The target is a bacterial NIF system FeS cluster assembly NifU C-terminal domain-containing protein.

Target sequence: MSLLDQVEAALDTIRPYLLTDGGNVSVEEITPENVVKLKLLGACGSCPMSIMTLKAGIEEAIKKAVPEITGVEAVNLTDIDDPNAVLPENLR

Starting nanobody, numbered sequentially along the chain: EVQLVESGGGLVQTGDSLRLSCAASGSSSRILEMAWFRQAPGKQRELVARVLFVGSTGYADFAKVRFTISRDTAKQTVYLQMSSLRPEDTAVYYCAVTILRGDYWGQGTQVTVSS

Structure prediction before any mutation:
């Protein structure tokens, strides 16, 4: 299986958590440094705290299944200059 | 909308154990994270432990040895097993749940540890 095919198989274990709520993910690219760039689709962009949790879970699942992957990034969040750089100042 | 019901708090003595429970209901959304936080009087609310939907757990440094988080996915329930309790563990313990659309919090359960 290609590196991309292995990453997609890992994502398929996660997609049920997204599809129920109208969200999904797609692989935008895998960089030469083996960083997976994801695009969050549908409802996935609606809550910054959920996005952080989701990214952490996705990264763990991918790295476990595909040890060659060094990191995971959500590319459509890089346009939000501080989605969680200014964490919700209170924890609510 | 998710509703959270915490239980298991109470008054105990130094060295005792307690098991907190938090049951989530009211939504078909799949849960991304379940967590326990605590807040002592005059202090900021702080994370105790969390469990992600992929099964991995995380702990604050003070909790790593003495506390264990676990979940029952079928019951949508998270537990916090607290052992070797100390007076400084006295706090209101809150359950928190994250779904794709947001975070939800319980009302809190008081844990008081006397010397």
């Amino acid at each position: 299986m290609s590196l991309l095919d292995q990453v997609e198989a890992a994502l398929d274990t996660i997609r049920p958590y997204l599809l129920t709520d109208g969200g999904n993910v797609s692989v935008e690219e895998i960089t030469p440094e083996n960083v997976v760039k994801l695009k969050l689709l549908g409802a996935c962009g609606s809550c910054p705290m959920s996005i952080m949790t989701l990214k952490a879970g996705i990264e763990e699942a991918i790295k476990k299944a595909v040890p060659e992957i060094t990191g995971v990034e959500a590319v459509n969040l890089t346009d939000i200059d501080d989605p969680n750089a200014v964490l919700p100042e209170n924890l609510r | 909308e998710v509703q959270l019901v915490e239980s298991g708090g109470g008054l105990v003595q130094t060295g005792d154990s307690l098991r907190l429970s938090c049951a989530a209901s009211g939504s078909s959304s799949r849960i991304l994270e379940m967590a326990w936080f605590r807040q002592a009087p005059g202090k900021q609310r702080e994370l105790v432990a969390r469990v992600l939907f992929v099964g991995s757990t995380g702990y604050a440094d003070f909790a790593k040895v003495r506390f264990t988080i676990s979940r029952d996915t079928a019951k949508q329930t998270v537990y916090l097993q607290m052992s070797s309790l100390r007076p400084e563990d006295t706090a209101v313990y809150y359950c928190a749940v994250t779904i794709l659309r947001g975070d939800y919090w319980g009302q809190g359960t008081q844990v008081t540890v006397s010397s």

All structures and binding effects here are computed rather than measured, and they may be mistaken.

## Mutant 1

L52F enlarges a CDR2 leucine. The starting nanobody, our current lead, has no reliable pose, so its contacts are unknown. What is your verdict: tighter, looser or the same predicted binding?

Prediction: Looser. The mutant's pose is also uncertain, so contacts cannot explain why.

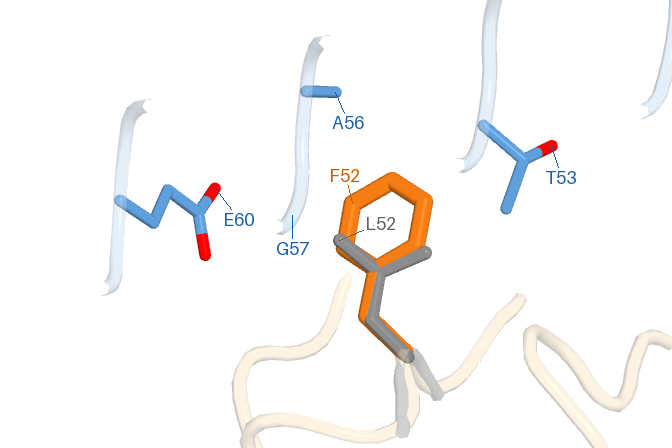
L52F near target Thr53, Ala56, Gly57 and Glu60, with the old side chain gray, the new one orange and target residues blue. Only one of the repeated predictions is pictured each time, with dashes for its possible hydrogen bonds; the description keeps to bonds found in a majority of the models.

## Mutant 2

S29H and L32F put rings into CDR1, while L100V shortens a CDR3 side chain. None has known contacts. Is modelled binding preserved, improved or reduced?

Prediction: Reduced. No clear pose emerges, and we cannot single out one substitution.

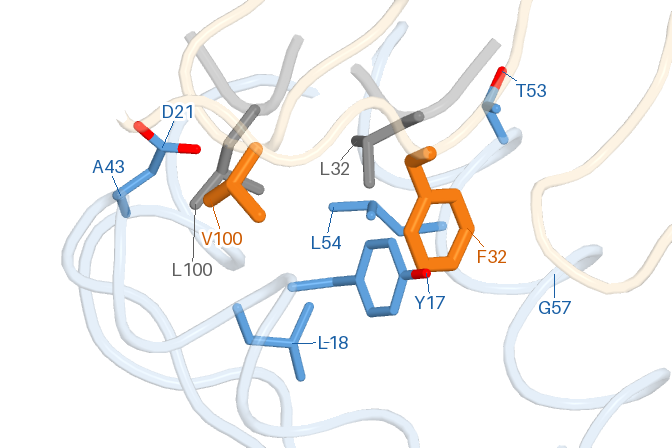
L100V and L32F near target Tyr17, Leu18, Asp21 and Leu54.

## Mutant 3

L100F makes that CDR3 leucine aromatic. Should the nanobody bind better?

Prediction: No, binding stays about the same. The pose remains unresolved, and we keep the current lead.

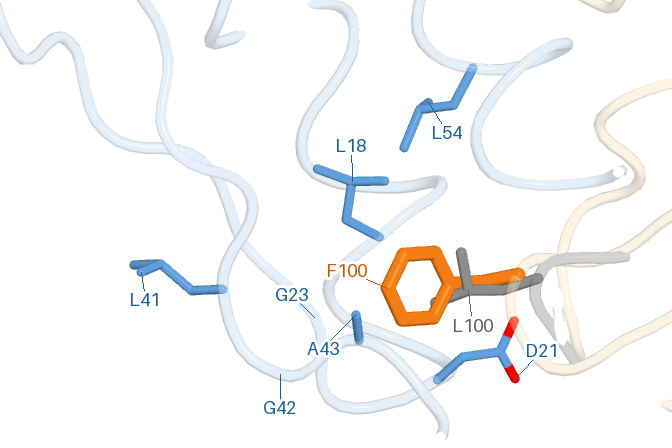
L100F near target Leu18, Asp21, Ala43 and Leu54.

## Mutant 4

S29T adds a methyl group to a CDR1 serine whose partners are unknown. Tighter, looser or the same in the model?

Prediction: Looser. There is no dependable pose to supply a reason.

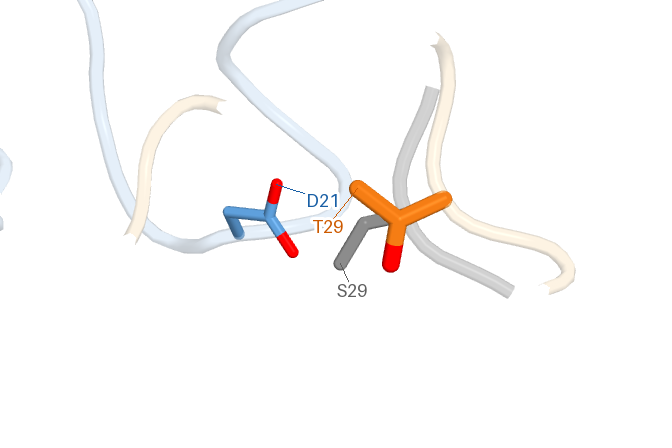
S29T beside target Asp21.

## Mutant 5

F53I trades a CDR2 ring, also without known partners, for a branched chain. Does that preserve, improve or reduce predicted binding?

Prediction: It reduces it. Aromatic surface may matter here, though the placement is too uncertain to tell.

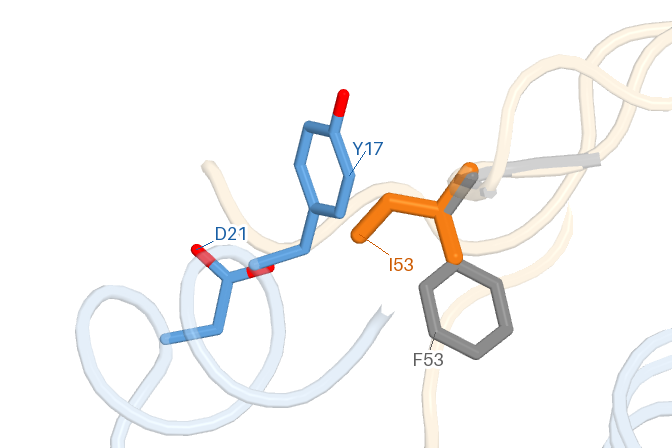
F53I near target Tyr17 and Asp21, with the old binder laid onto the new pose.

## Mutant 6

L32Q turns a hydrophobic CDR1 position polar, again with no contacts to guide us. Do you expect better binding?

Prediction: No, it binds worse. The mutant finds no convincing pose, leaving the cause open.

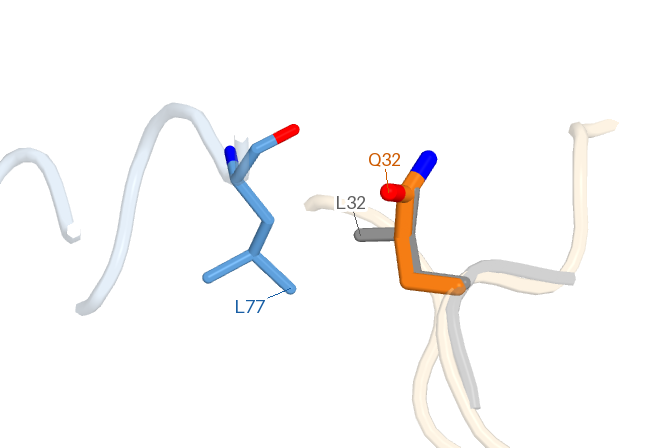
L32Q near target Leu77, with the old binder laid onto the new pose.

## Mutant 7

L100R replaces the CDR3 leucine, still unplaced on the target, with a positive charge. Your verdict on computed binding: tighter, looser or the same?

Prediction: Looser. The pose stays doubtful, but since phenylalanine is tolerated, this position may prefer hydrophobic groups.

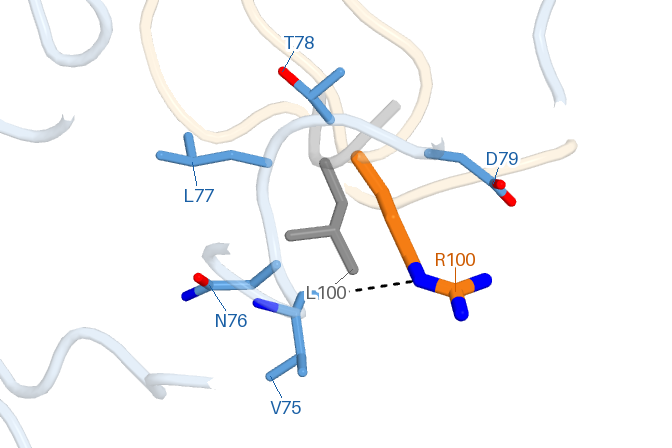
L100R near target Val75 through Asp79, with the old binder laid onto the new pose.

## Mutant 8

R30W exchanges a CDR1 arginine with no established contacts for a large aromatic ring. Is predicted binding preserved, improved or reduced?

Prediction: Improved, and this becomes the current lead. A credible pose appears, with Trp30 lying against target Ile14, Tyr17, Leu18 and Leu54 and making a backbone hydrogen bond with target Asp21. This hydrophobic patch on the helices probably suits a broad indole better than a charged arginine.

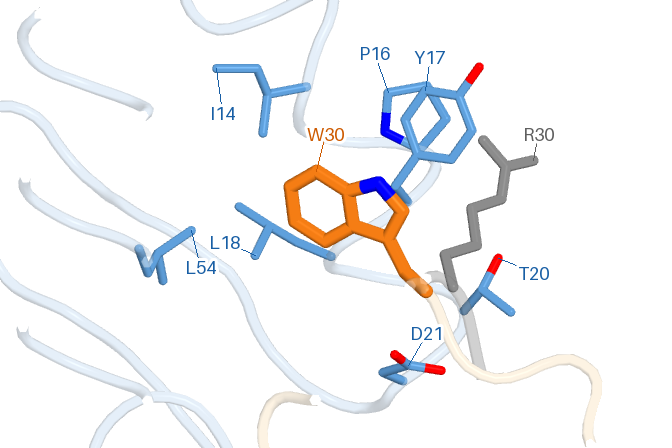
R30W among target Ile14, Tyr17, Leu18, Asp21 and Leu54.

## Mutant 9

L100N puts a polar amide into CDR3. In the current lead, Leu100 rests on target Leu18, Asp21 and Cys44, with a backbone hydrogen bond to target Ser50. Should binding get better?

Prediction: No, it gets far worse, and the pose becomes unreliable. Asparagine, like arginine, probably cannot replace leucine's nonpolar packing.

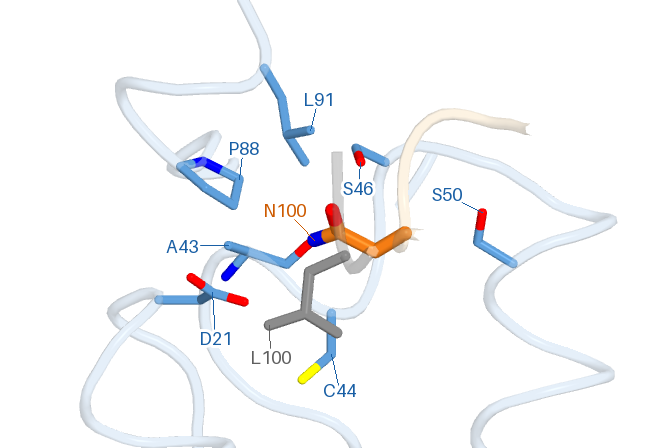
L100N near target Asp21, Ala43, Cys44 and Ser50.

## Mutant 10

L52F returns, now alongside Trp30. Leu52 only grazes target Thr53, Ala56, Gly57 and Glu60. Tighter, looser or the same in the model?

Prediction: Much looser, with no trustworthy pose. Light contact need not mean spare room, and a rigid ring may not fit against this helix.

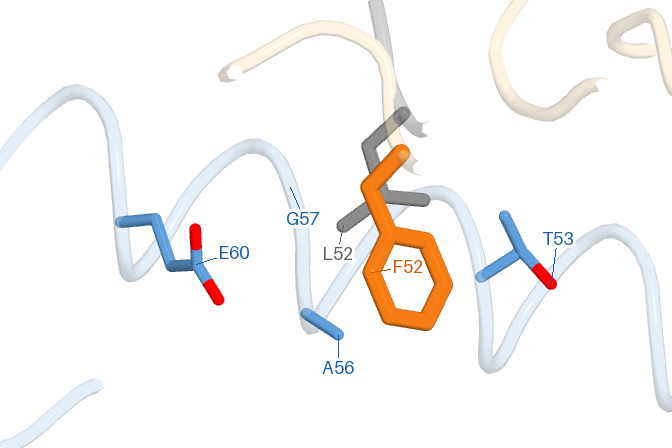
L52F facing target Thr53, Ala56, Gly57 and Glu60.

## Mutant 11

I99D adds a negative charge to CDR3, where Ile99 makes a backbone hydrogen bond with target Ser50. Is computed binding preserved, improved or reduced?

Prediction: Greatly reduced, and the defined pose is lost. Aspartate could form the same backbone bond, so perhaps the isoleucine side chain helps hold the loop in shape.

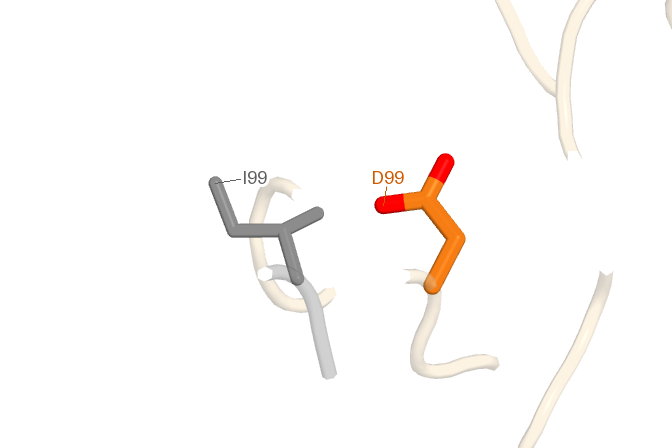
I99D, with no target residue close enough to draw.

## Mutant 12

D103V removes a negative charge from CDR3. Asp103 has no consistent contact with the target. Do you expect better binding?

Prediction: Yes, binding goes up, and the current lead now carries Trp30 and Val103. Valine makes no lasting contact either, so contacts do not explain the gain. Shedding a charge near target Met49 might help.

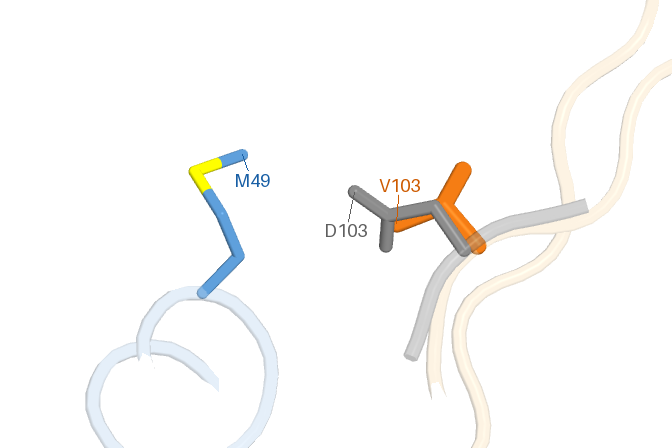
D103V near target Met49.

## Mutant 13

S29E lengthens and charges a CDR1 serine that just brushes target Asp21. What is your verdict on predicted binding: tighter, looser or the same?

Prediction: Far looser. Glu29 finds no stable partner, binder Val54 loses target Glu60, and binder Leu100 loses target Leu18. Repulsion from Asp21 is plausible, but neutral threonine also fares worse, so size may matter too.

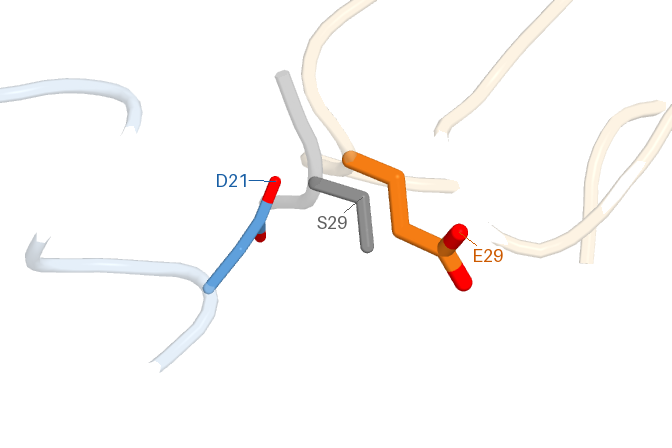
S29E beside target Asp21.

## Mutant 14

L52W in CDR2 joins T98L and R101I in CDR3. Leu52 skims the target helix from Thr53 to Glu60, Thr98 sits against target Ser50 and Thr53, and Arg101 lightly touches target Ser46, Cys47 and Ser50. Is modelled binding preserved, improved or reduced?

Prediction: Sharply reduced, with no clear pose left. Trp52 is a suspect, given phenylalanine's results there, but the three effects cannot be separated.

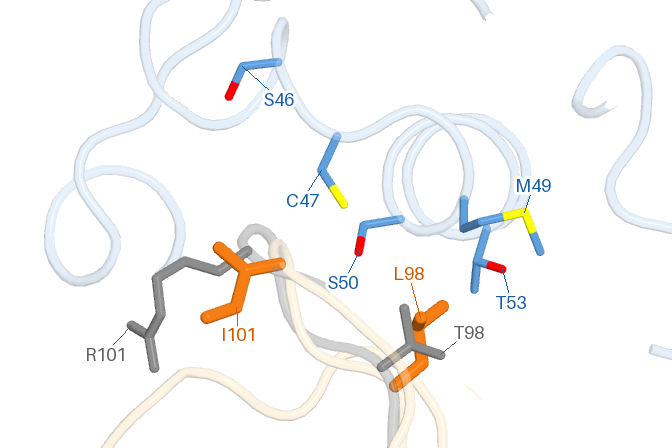
R101I and T98L near target Ser46, Cys47, Met49, Ser50 and Thr53.

## Mutant 15

F53W and S56I in CDR2 come with T98I in CDR3. Phe53 contacts target Ile14 and Gly57, Ser56 hydrogen-bonds to target Glu60, and Thr98 meets target Ser50 and Thr53. Should this mutant bind better?

Prediction: Yes, and all three enter the current lead. Trp53 keeps the old contacts and also reaches target Leu54 and Ile58. Ile56 leans on target Glu60 in place of the hydrogen bond, and Ile98 lies against target Met49 and Ser50.

Elsewhere, binder Glu33 gains a hydrogen bond to target Thr53, binder Leu52 settles onto that same threonine, and binder Leu100 reaches target Ala43. Broader hydrophobic packing is the likely benefit, though no one substitution can claim it.

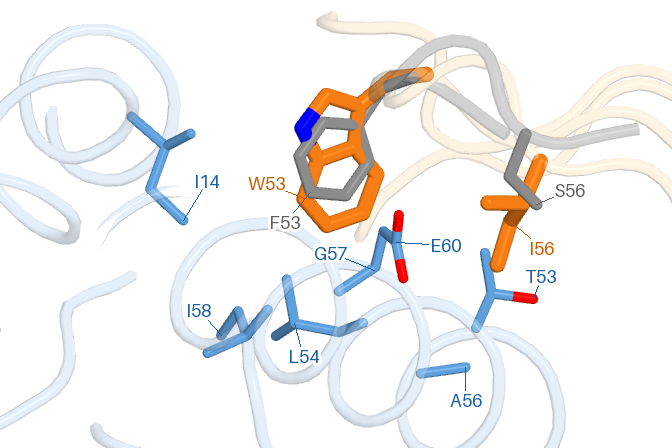
F53W and S56I near target Ile14, Leu54, Gly57, Ile58 and Glu60.

## Mutant 16

S29E and L32I in CDR1 accompany T57I in CDR2. Ser29 grazes target Asp21, Leu32 rests on target Ser50, and Thr57 has no regular partner. Tighter, looser or the same in the model?

Prediction: Much looser, and the pose turns uncertain. Glu29 could be enough to explain this, which leaves the two isoleucines hard to judge.

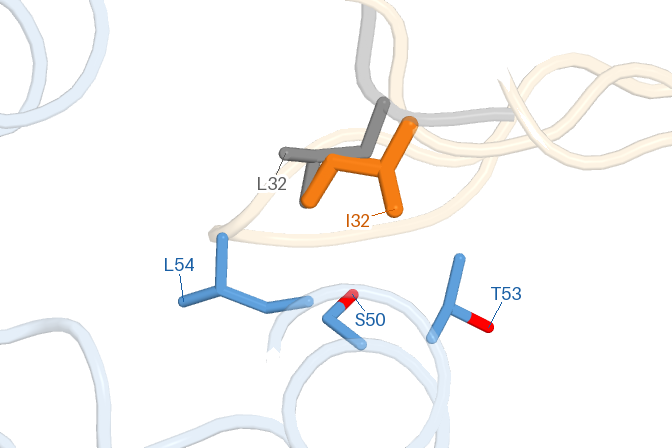
L32I near target Ser50, Thr53 and Leu54.

## Mutant 17

S29E now comes alone on the current lead, where Ser29 still lightly touches target Asp21. Is predicted binding preserved, improved or reduced?

Prediction: Greatly reduced. Glu29 again holds no consistent contact. A longer, acidic side chain seems poorly suited here, even with better packing elsewhere.

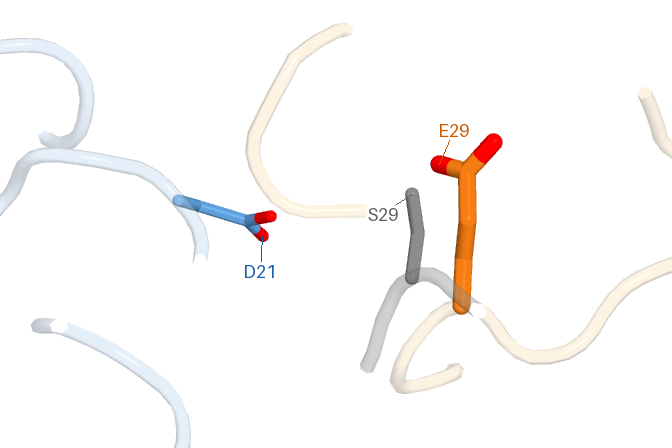
S29E next to target Asp21.

## Mutant 18

S29F and W30K in CDR1 join I56V in CDR2. Ser29 brushes target Asp21, and Ile56 contacts target Glu60. Trp30 covers target Ile14, Tyr17 and Leu18, with a backbone hydrogen bond to Asp21. Do you expect better binding?

Prediction: No, it binds far worse. Phe29 presses against target Asp21 and Val56 still meets target Glu60. Lys30 keeps the backbone bond and the contact with target Tyr17, but gives up Ile14 and Leu18.

Binder Trp53 gains target Tyr17 and Thr53 while losing Ile58, and binder Leu52 leaves target Thr53. Losing the indole is a likely cause, consistent with R30W, although this mutant does not isolate it.

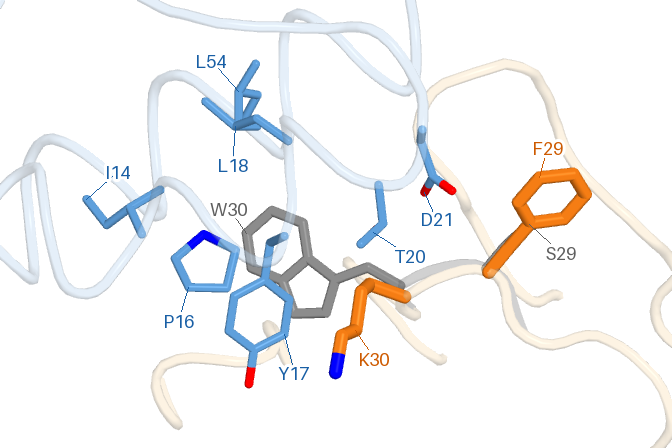
W30K and S29F near target Ile14, Tyr17, Leu18 and Asp21.

## What does this target want?

The best design is mutant 15, carrying R30W, F53W, S56I, T98I and D103V. It is predicted to bind far better than the starting nanobody, with moderate confidence in its interface.

Final sequence: EVQLVESGGGLVQTGDSLRLSCAASGSSSWILEMAWFRQAPGKQRELVARVLWVGITGYADFAKVRFTISRDTAKQTVYLQMSSLRPEDTAVYYCAVIILRGVYWGQGTQVTVSS

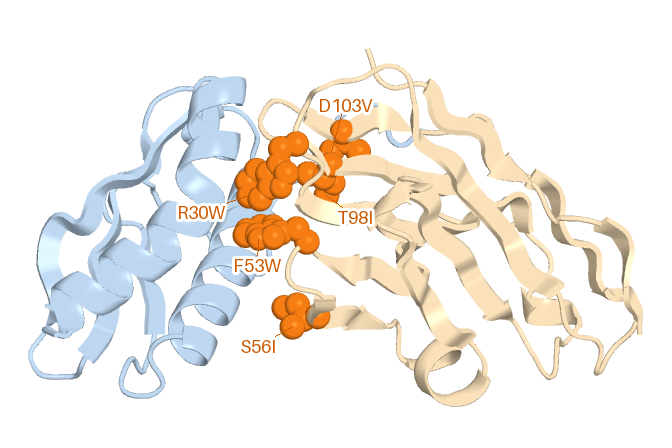
The final complex, with the target pale blue, the binder pale orange and side chains that differ from the start as orange spheres.

The predictions favor large aromatics over the target's hydrophobic helical patch. Binder Trp30 covers target Ile14, Tyr17 and Leu18, while binder Trp53 covers target Ile14, Leu54, Gly57 and Ile58. The evidence is clearest for Trp30, which is predicted to improve binding by itself.

In CDR3, they favor hydrophobic side chains. Leu100 meets target Leu18, Asp21, Ala43 and Cys44, and both Ile98 and Val103 touch target Met49 in the final model. In CDR2, aliphatic Leu52, Val54 and Ile56 line the target helix from Thr53 to Glu60. Hydrogen bonds complete the interface, from the backbone at binder positions 99 and 100 to target Ser50, from the backbone at 30 to target Asp21, and from binder Glu33 to target Thr53.

The predictions also favor keeping the nanobody's small Ser29 and its Leu32. They argue against glutamate at binder position 29, a positive charge in place of Trp30, a ring at 52, aspartate at 99 or 103, and polar or charged side chains at 100.